# Designing a minibinder against an SsgA family regulator

How can a small protein grip the edge of a β-sheet? An exposed strand offers backbone hydrogen bonds, but water can satisfy these too, so a binder also needs side chains that cover nearby nonpolar patches and suit the local charges. Here the target is an SsgA family sporulation and cell division regulator from an unclassified Kitasatospora.

Target sequence: MTTRTRVTTAVTAELLLPDAVRLPVRSTWRYDCGDPFAVHVDFDVEPGISEHWTFSRDLLAEGLDVPAGYGDVLIEPEAGHQHVLLILRGVDGSTAVLRAGCAGLQEFLRRSFAGVPSGGEQYRADLDEWIRAALDNGGLDSGGQTPSSHR

Starting binder: NKPGFPAFSVHFNEEYFLKNPDEVIAGLERAFGKKDAFFEKNPDSEYFDKEAFKKNKEATLKRVAELQ

This is the structural model for those sequences.
Amino acid sequence: MTTRTRVTTAVTAELLLPDAVRLPVRSTWRYDCGDPFAVHVDFDVEPGISEHWTFSRDLLAEGLDVPAGYGDVLIEPEAGHQHVLLILRGVDGSTAVLRAGCAGLQEFLRRSFAGVPSGGEQYRADLDEWIRAALDNGGLDSGGQTPSSHR
Amino acid sequence: NKPGFPAFSVHFNEEYFLKNPDEVIAGLERAFGKKDAFFEKNPDSEYFDKEAFKKNKEATLKRVAELQ
């Protein structure tokens, strides 16, 4: 295996609070081809403590264009598509609304899709498992184990 | 179920912990307390994995103990 796709970017978002208060929140966005359907985000919520969120890469991509939601994550663009709202429902029932610039997230996604194209996620996961199995077992001894490309 | 289903866990920065252990411990107690209360109130949640949370909490507290 030559190049492993790993993309990391830092985004400072704004936590939207009552009375028009906006609090900067540092976040770190990660994509790794070992988990090819997901993006991982750490939000710095207190000094030395972060909350890790995992959700669909496709959800993020859709949410930058039109409102999109799944489970406790809603992502929607602001008018003009310069910023996006991340609407996260916490386990305590509270809702956090974070505002982030679209350009940084679009570049993050572009880099991730350059490594693992949309629609190619399952093939990459199957190939990685096939390669791992081949290395552990000393090679392929049957033609039925090669991942299918028709997906 | 779609791949990439939302999940989250609590993490702490170990270098910051070593310099500020009481602050980090108090913060972890608050974060875990909120999640404990959620699962007590919502034991059948389909959206949050209670077993993954338990593992995250156990591993986190074990790591804190190792660093002290």

This 68-residue binder pairs its first strand with target residues Gly48 to Thr54, while its helices and loops reach toward the target's Pro47, Ile49 and Val91. All structures and binding effects here come from computation, with nothing measured. Each variant is made from, and compared with, the best design so far. Edits always refer to binder residues.

## Phe12→Tyr and Arg30→Ser

Phe12 grazes the target's Gly48 and Ile49, and Arg30 forms a salt bridge with target Glu46. What happens with tyrosine and serine in their places?

Predicted affinity is lower, and no reliable pose emerges. Serine cannot supply the salt bridge, though the added hydroxyl at position 12 may also matter.

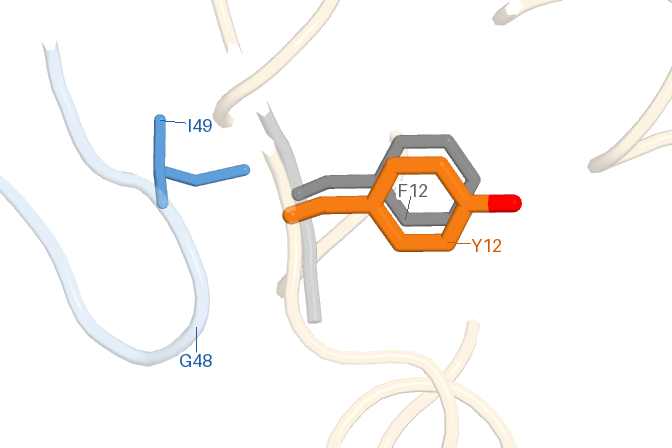
Phe12→Tyr beside target Gly48 and Ile49, with the old side chain gray, the new one orange and target residues blue. Throughout, dashed lines are the polar contacts of just the one model drawn; only those that persist from model to model count as bonds in the text.

## Glu23→Asp and Arg30→Gln

Glu23 lightly brushes target Pro47. Can it be shortened while Arg30, the partner of target Glu46, becomes a neutral glutamine?

The variant ranks lower, again with an uncertain placement. Both variants lacking Arg30 suggest that its charge is useful, but neither isolates it.

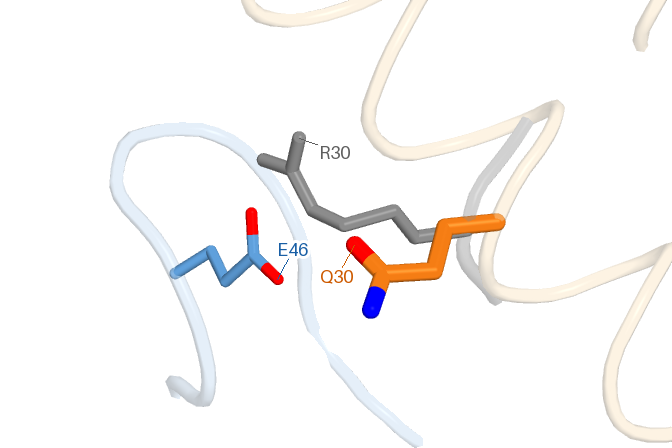
Arg30→Gln near target Glu46, overlaid on the earlier pose.

## Pro6→Phe and Phe38→Asn

Pro6, on the strand, makes only glancing contact with target Thr54 and Val73. Phe38, in the second helix, rests on target Val91. What follows from adding one aromatic ring and removing another?

Predicted affinity increases, and both edits are kept. Phe6 packs against target Phe55 and Val73, while Asn38 still reaches Val91. Fuller nonpolar contact at position 6 is a plausible cause, though the edits share the credit.

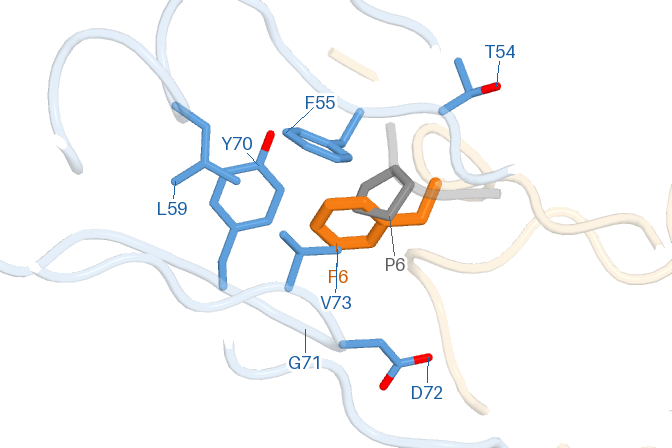
Pro6→Phe among target residues including Thr54, Phe55 and Val73.

## Ala7→Gly and Asn13→Asp

Ala7 pairs its backbone with target Thr54, while Asn13 pairs with and lies against target Gly48. Does it matter if one loses a methyl group and the other gains a charge?

Predicted affinity is about the same, and neither edit is adopted. The pose shifts: Gly7 now bonds to target Glu51, while Asp13 holds on to Gly48. Contacts gained and lost elsewhere may cancel.

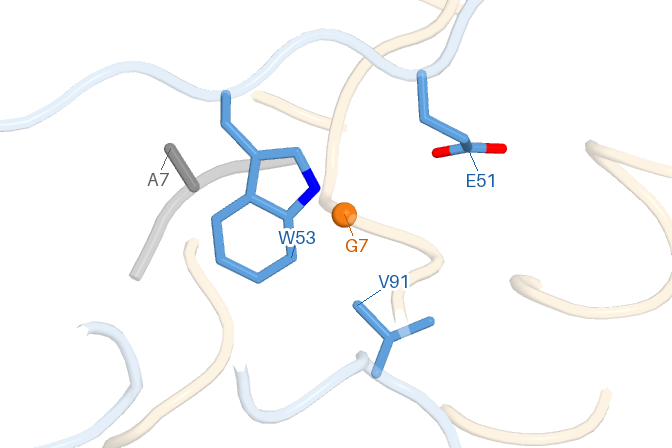
Ala7→Gly with target Glu51, Trp53 and Val91, the old binder overlaid on the new pose.

## His11→Gln and Lys35→Tyr

His11 makes a backbone hydrogen bond with target Ser50, and Lys35 leans on target Val91. How do glutamine and tyrosine compare?

Together they are expected to reduce affinity. Gln11 keeps the backbone bond, Tyr35 retains Val91 and hydrogen-bonds to target Glu51, and binder Lys34 gains a salt bridge to Glu51. These contacts do not explain the decline.

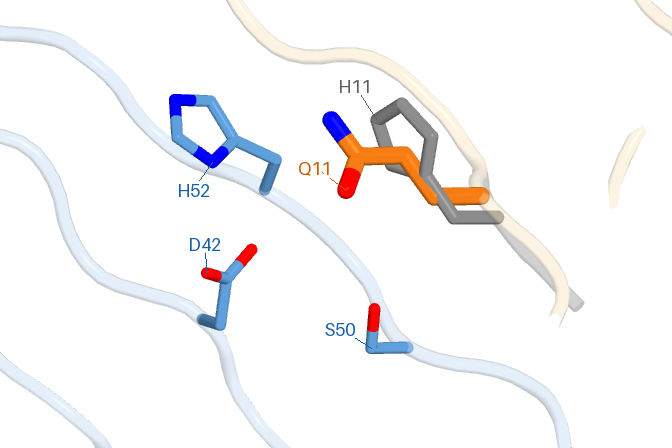
His11→Gln near target Asp42, Ser50 and His52.

## Ala7→Gly and Lys35→Tyr

Ala7 is still paired with target Thr54, and Lys35 still touches target Val91. What if these two familiar edits are combined?

This pair ranks higher and is carried forward. Gly7 keeps the Thr54 bond, Tyr35 bonds to target Glu51 and packs on target Leu88, and binder Leu28 regains contact with target Ile49. Tyrosine may suit this mixed surface by offering both a ring and a hydroxyl, although neither edit is tested alone.

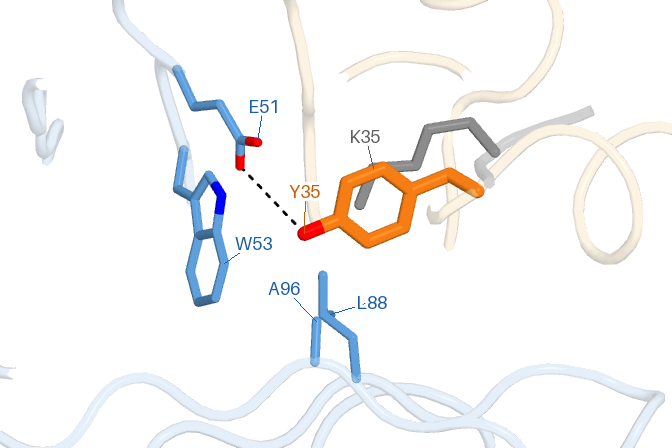
Lys35→Tyr with target Glu51, Trp53, Leu88 and Ala96, the old binder overlaid on the new pose.

## Asn42→Ile

Asn42 sits in a loop against target Val91. Does a nonpolar isoleucine make a better neighbor for valine?

Predicted affinity decreases. Ile42 still touches Val91, but binder Asn38 loses its hydrogen bond to that residue's backbone. Isoleucine may offer too little in return.

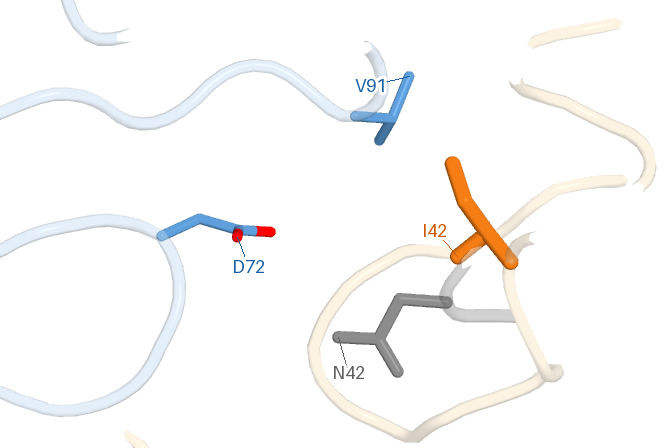
Asn42→Ile near target Asp72 and Val91.

## Phe12→Asn and Asn13→Tyr

Phe12 skims target Gly48 and Ile49, and Asn13 bonds to the Gly48 backbone. Can the aromatic and amide side chains trade places?

Predicted affinity is far lower, with no dependable pose. Phe12 may support the binder's own fold, or tyrosine may fit poorly at the strand's end.

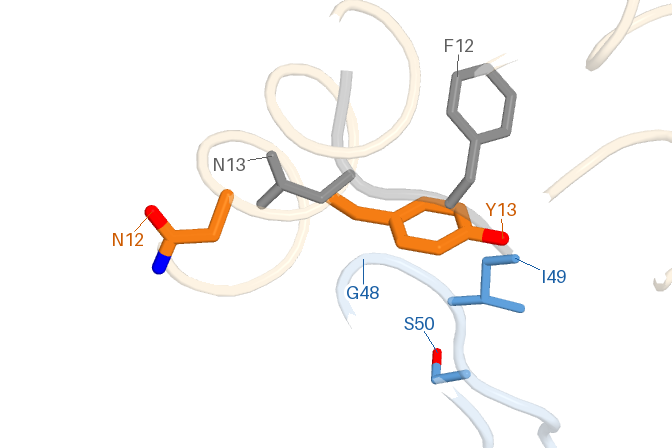
Phe12→Asn and Asn13→Tyr near target Gly48, Ile49 and Ser50, overlaid on the earlier pose.

## Gly7→Trp

Gly7 meets target Thr54 through a backbone hydrogen bond. Is there room for the largest side chain?

Predicted affinity hardly changes, and glycine stays. Trp7 preserves the bond and packs on Thr54, while binder Phe8 loses contact with target Glu51. There seems to be room, but little to gain by filling it.

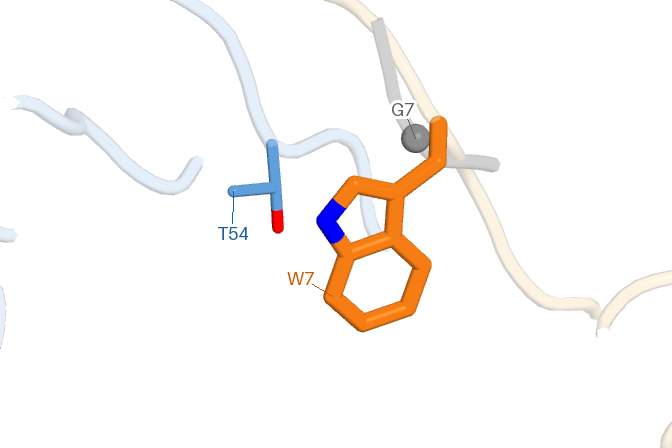
Gly7→Trp beside target Thr54.

## Tyr16→Glu

Tyr16, in the first helix, covers target Pro47 and Gly48. How does a carboxylate fare there?

The edit is expected to reduce affinity sharply. Glu16 touches Gly48 but no longer Pro47. An aromatic face probably suits this proline-glycine loop much better than a charged group that needs water.

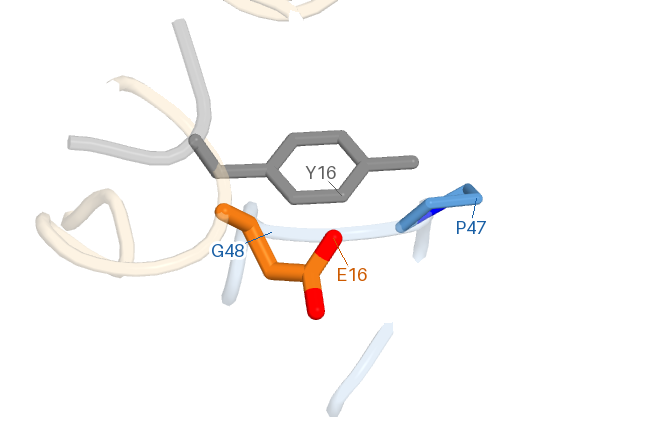
Tyr16→Glu beside target Pro47 and Gly48.

## Val10→His

Val10, on the strand, has only slight contact with target Ile49 and Ser50. Is it free to become histidine?

The variant ranks far lower and has no convincing pose. Valine favors strands, and a larger, polar ring may disturb the packing that positions this one.

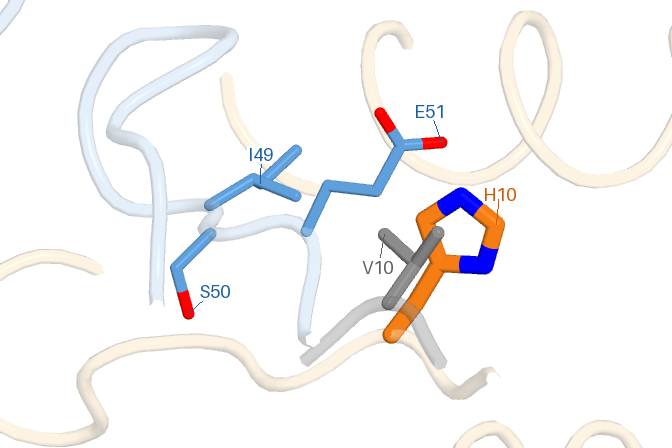
Val10→His near target Ile49, Ser50 and Glu51.

## Leu28→Ala

Leu28, in the second helix, nestles against target Ile49. Will a methyl group do the same job?

Predicted affinity decreases steeply, and the pose becomes uncertain. Alanine probably leaves a gap in the nonpolar packing between helix and target.

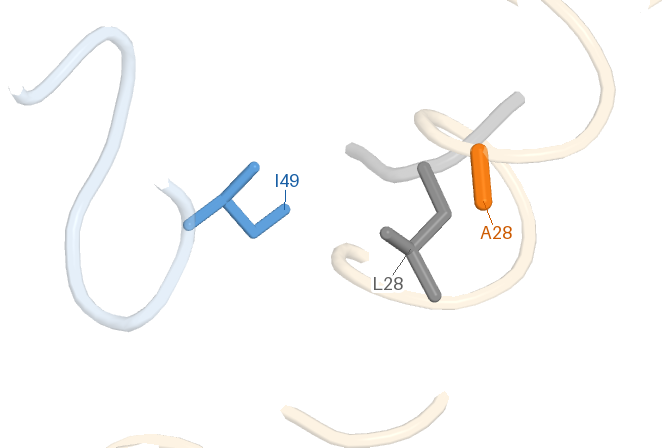
Leu28→Ala near target Ile49, overlaid on the earlier pose.

## Asn42→Tyr

Asn42 remains in contact with target Val91. What does tyrosine do in this loop?

It is expected to enhance affinity and joins the best design so far. Tyr42 spans target Val91 and Asp92, and binder His11 gains a hydrogen bond to target His52. Asn38 loses its bond to Val91, just as with isoleucine, so tyrosine's longer reach may be what compensates.

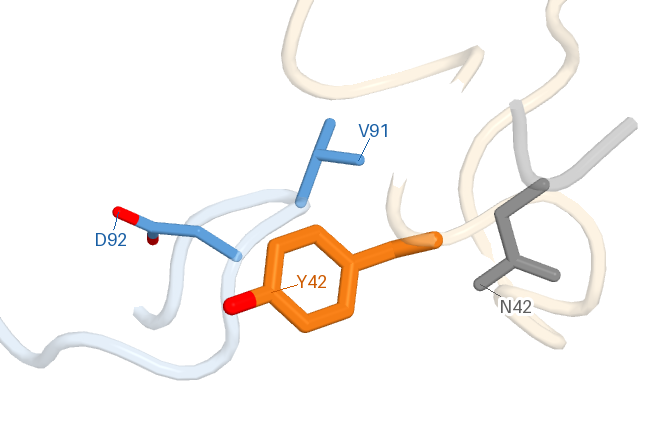
Asn42→Tyr with target Val91 and Asp92, the old binder overlaid on the new pose.

## Gly7→Ala and Val10→Ile

Gly7 pairs with target Thr54, and Val10 brushes target Ile49 and Ser50. How much can one extra carbon at each position matter?

Predicted affinity is much lower. Ala7 keeps its bond and Ile10 makes only faint contacts, but binder Gly4 loses its backbone bond to target Ser56. Since position 7 accepts even tryptophan, crowding at position 10 is the likelier cause, though unproven.

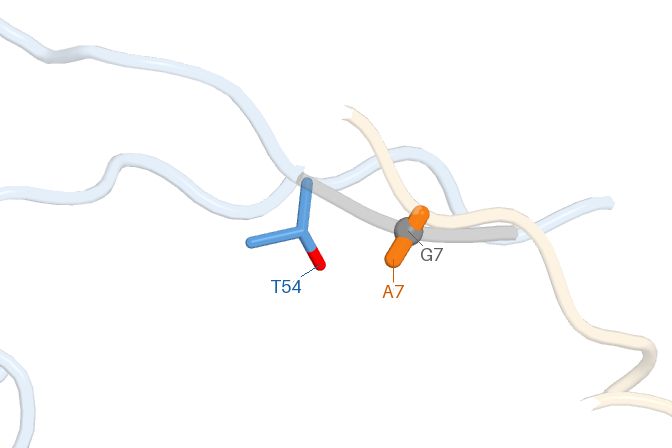
Gly7→Ala beside target Thr54.

## Gly4→Asn and Tyr16→Gln

Gly4 bonds to the backbone of target Ser56, and Tyr16 lies over target Pro47 and Gly48. What do two amide side chains bring?

This variant ranks far lower. Asn4 keeps its bond and reaches target Leu59, while Gln16 keeps both contacts and bonds to the Gly48 backbone. Elsewhere, the salt bridge from binder Lys34 to target Glu51 disappears. Losing the ring at position 16 would fit the glutamate result, but Asn4 may contribute.

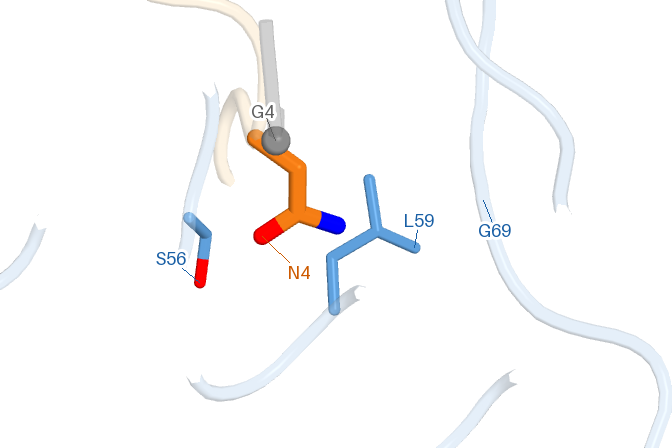
Gly4→Asn near target Ser56, Leu59 and Gly69.

## Ala31→Val

Ala31, in the second helix, has no consistent contact with the target. What does a larger, branched side chain do here?

Predicted affinity is higher, so valine is retained. Val31 packs on target Glu46, and binder Tyr35 regains contact with target Val91. Valine probably fills spare space against the nonpolar stem of the glutamate.

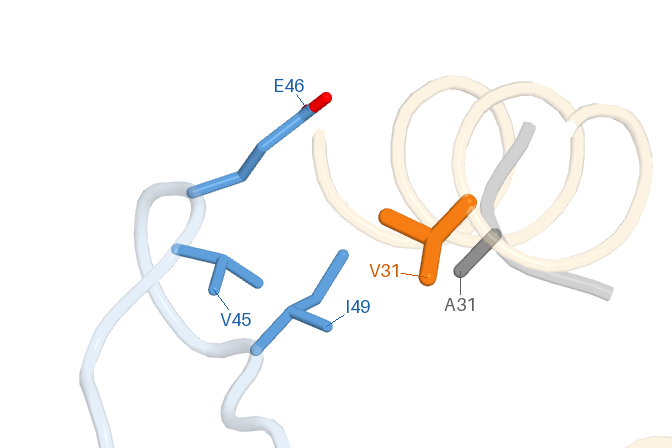
Ala31→Val near target Val45, Glu46 and Ile49.

## His11→Glu

His11 pairs with the backbone of target Ser50 and rests against target His52. Can glutamate take over?

Predicted affinity decreases greatly. Glu11 keeps the backbone bond but loses His52 and brings a negative charge close to target Asp42. Repulsion is a likely factor, and the earlier glutamine variant hints that the ring matters too.

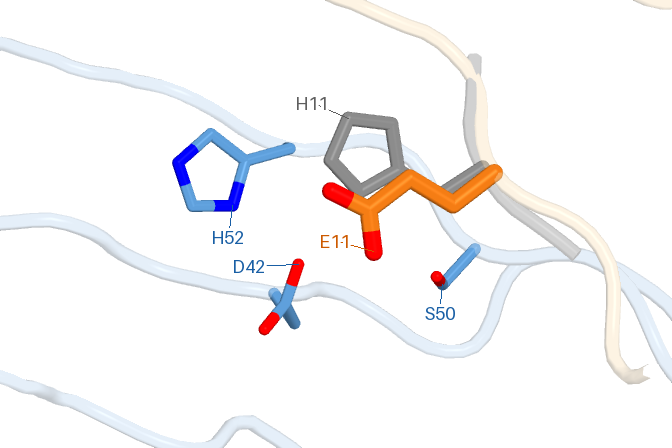
His11→Glu near target Asp42, Ser50 and His52.

## What this target wants from a binder

The best design overall carries Pro6→Phe, Ala7→Gly, Ala31→Val, Lys35→Tyr, Phe38→Asn and Asn42→Tyr. It ranks far higher than the start, and its interface is predicted with confidence.

Final binder: NKPGFFGFSVHFNEEYFLKNPDEVIAGLERVFGKYDANFEKYPDSEYFDKEAFKKNKEATLKRVAELQ

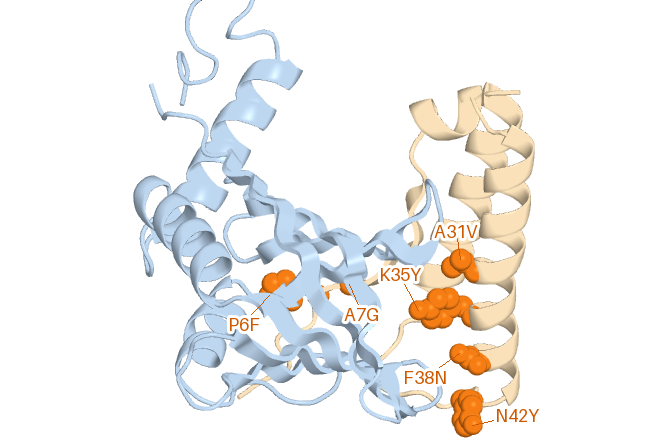
The final complex, with the target pale blue, the binder pale orange and side chains that differ from the start as orange spheres.

The predictions favor a binder strand whose backbone, from Gly4 to Asn13, pairs with the target's edge from Ser56 to Gly48. Along it, they favor Phe6 against target Phe55, a compact valine at position 10 and histidine at 11. Position 7 tolerates very different sizes.

Around the strand, they favor aromatic Tyr16 over target Pro47, bulky nonpolar Leu28 on target Ile49, and Val31 against target Glu46. Binder Tyr35 and Tyr42 cover the region around target Val91 while offering hydroxyls to an acidic surface. Binder Arg30 and Lys34 complement target Glu46 and Glu51, although their individual contributions are untested.

The predictions disfavor negative charge at binder positions 11 and 16, shrinking Leu28, enlarging Val10, isoleucine at 42, and exchanging the side chains at 12 and 13. Even residues that scarcely touch the target deserve care, since they may hold the rest of the interface in place.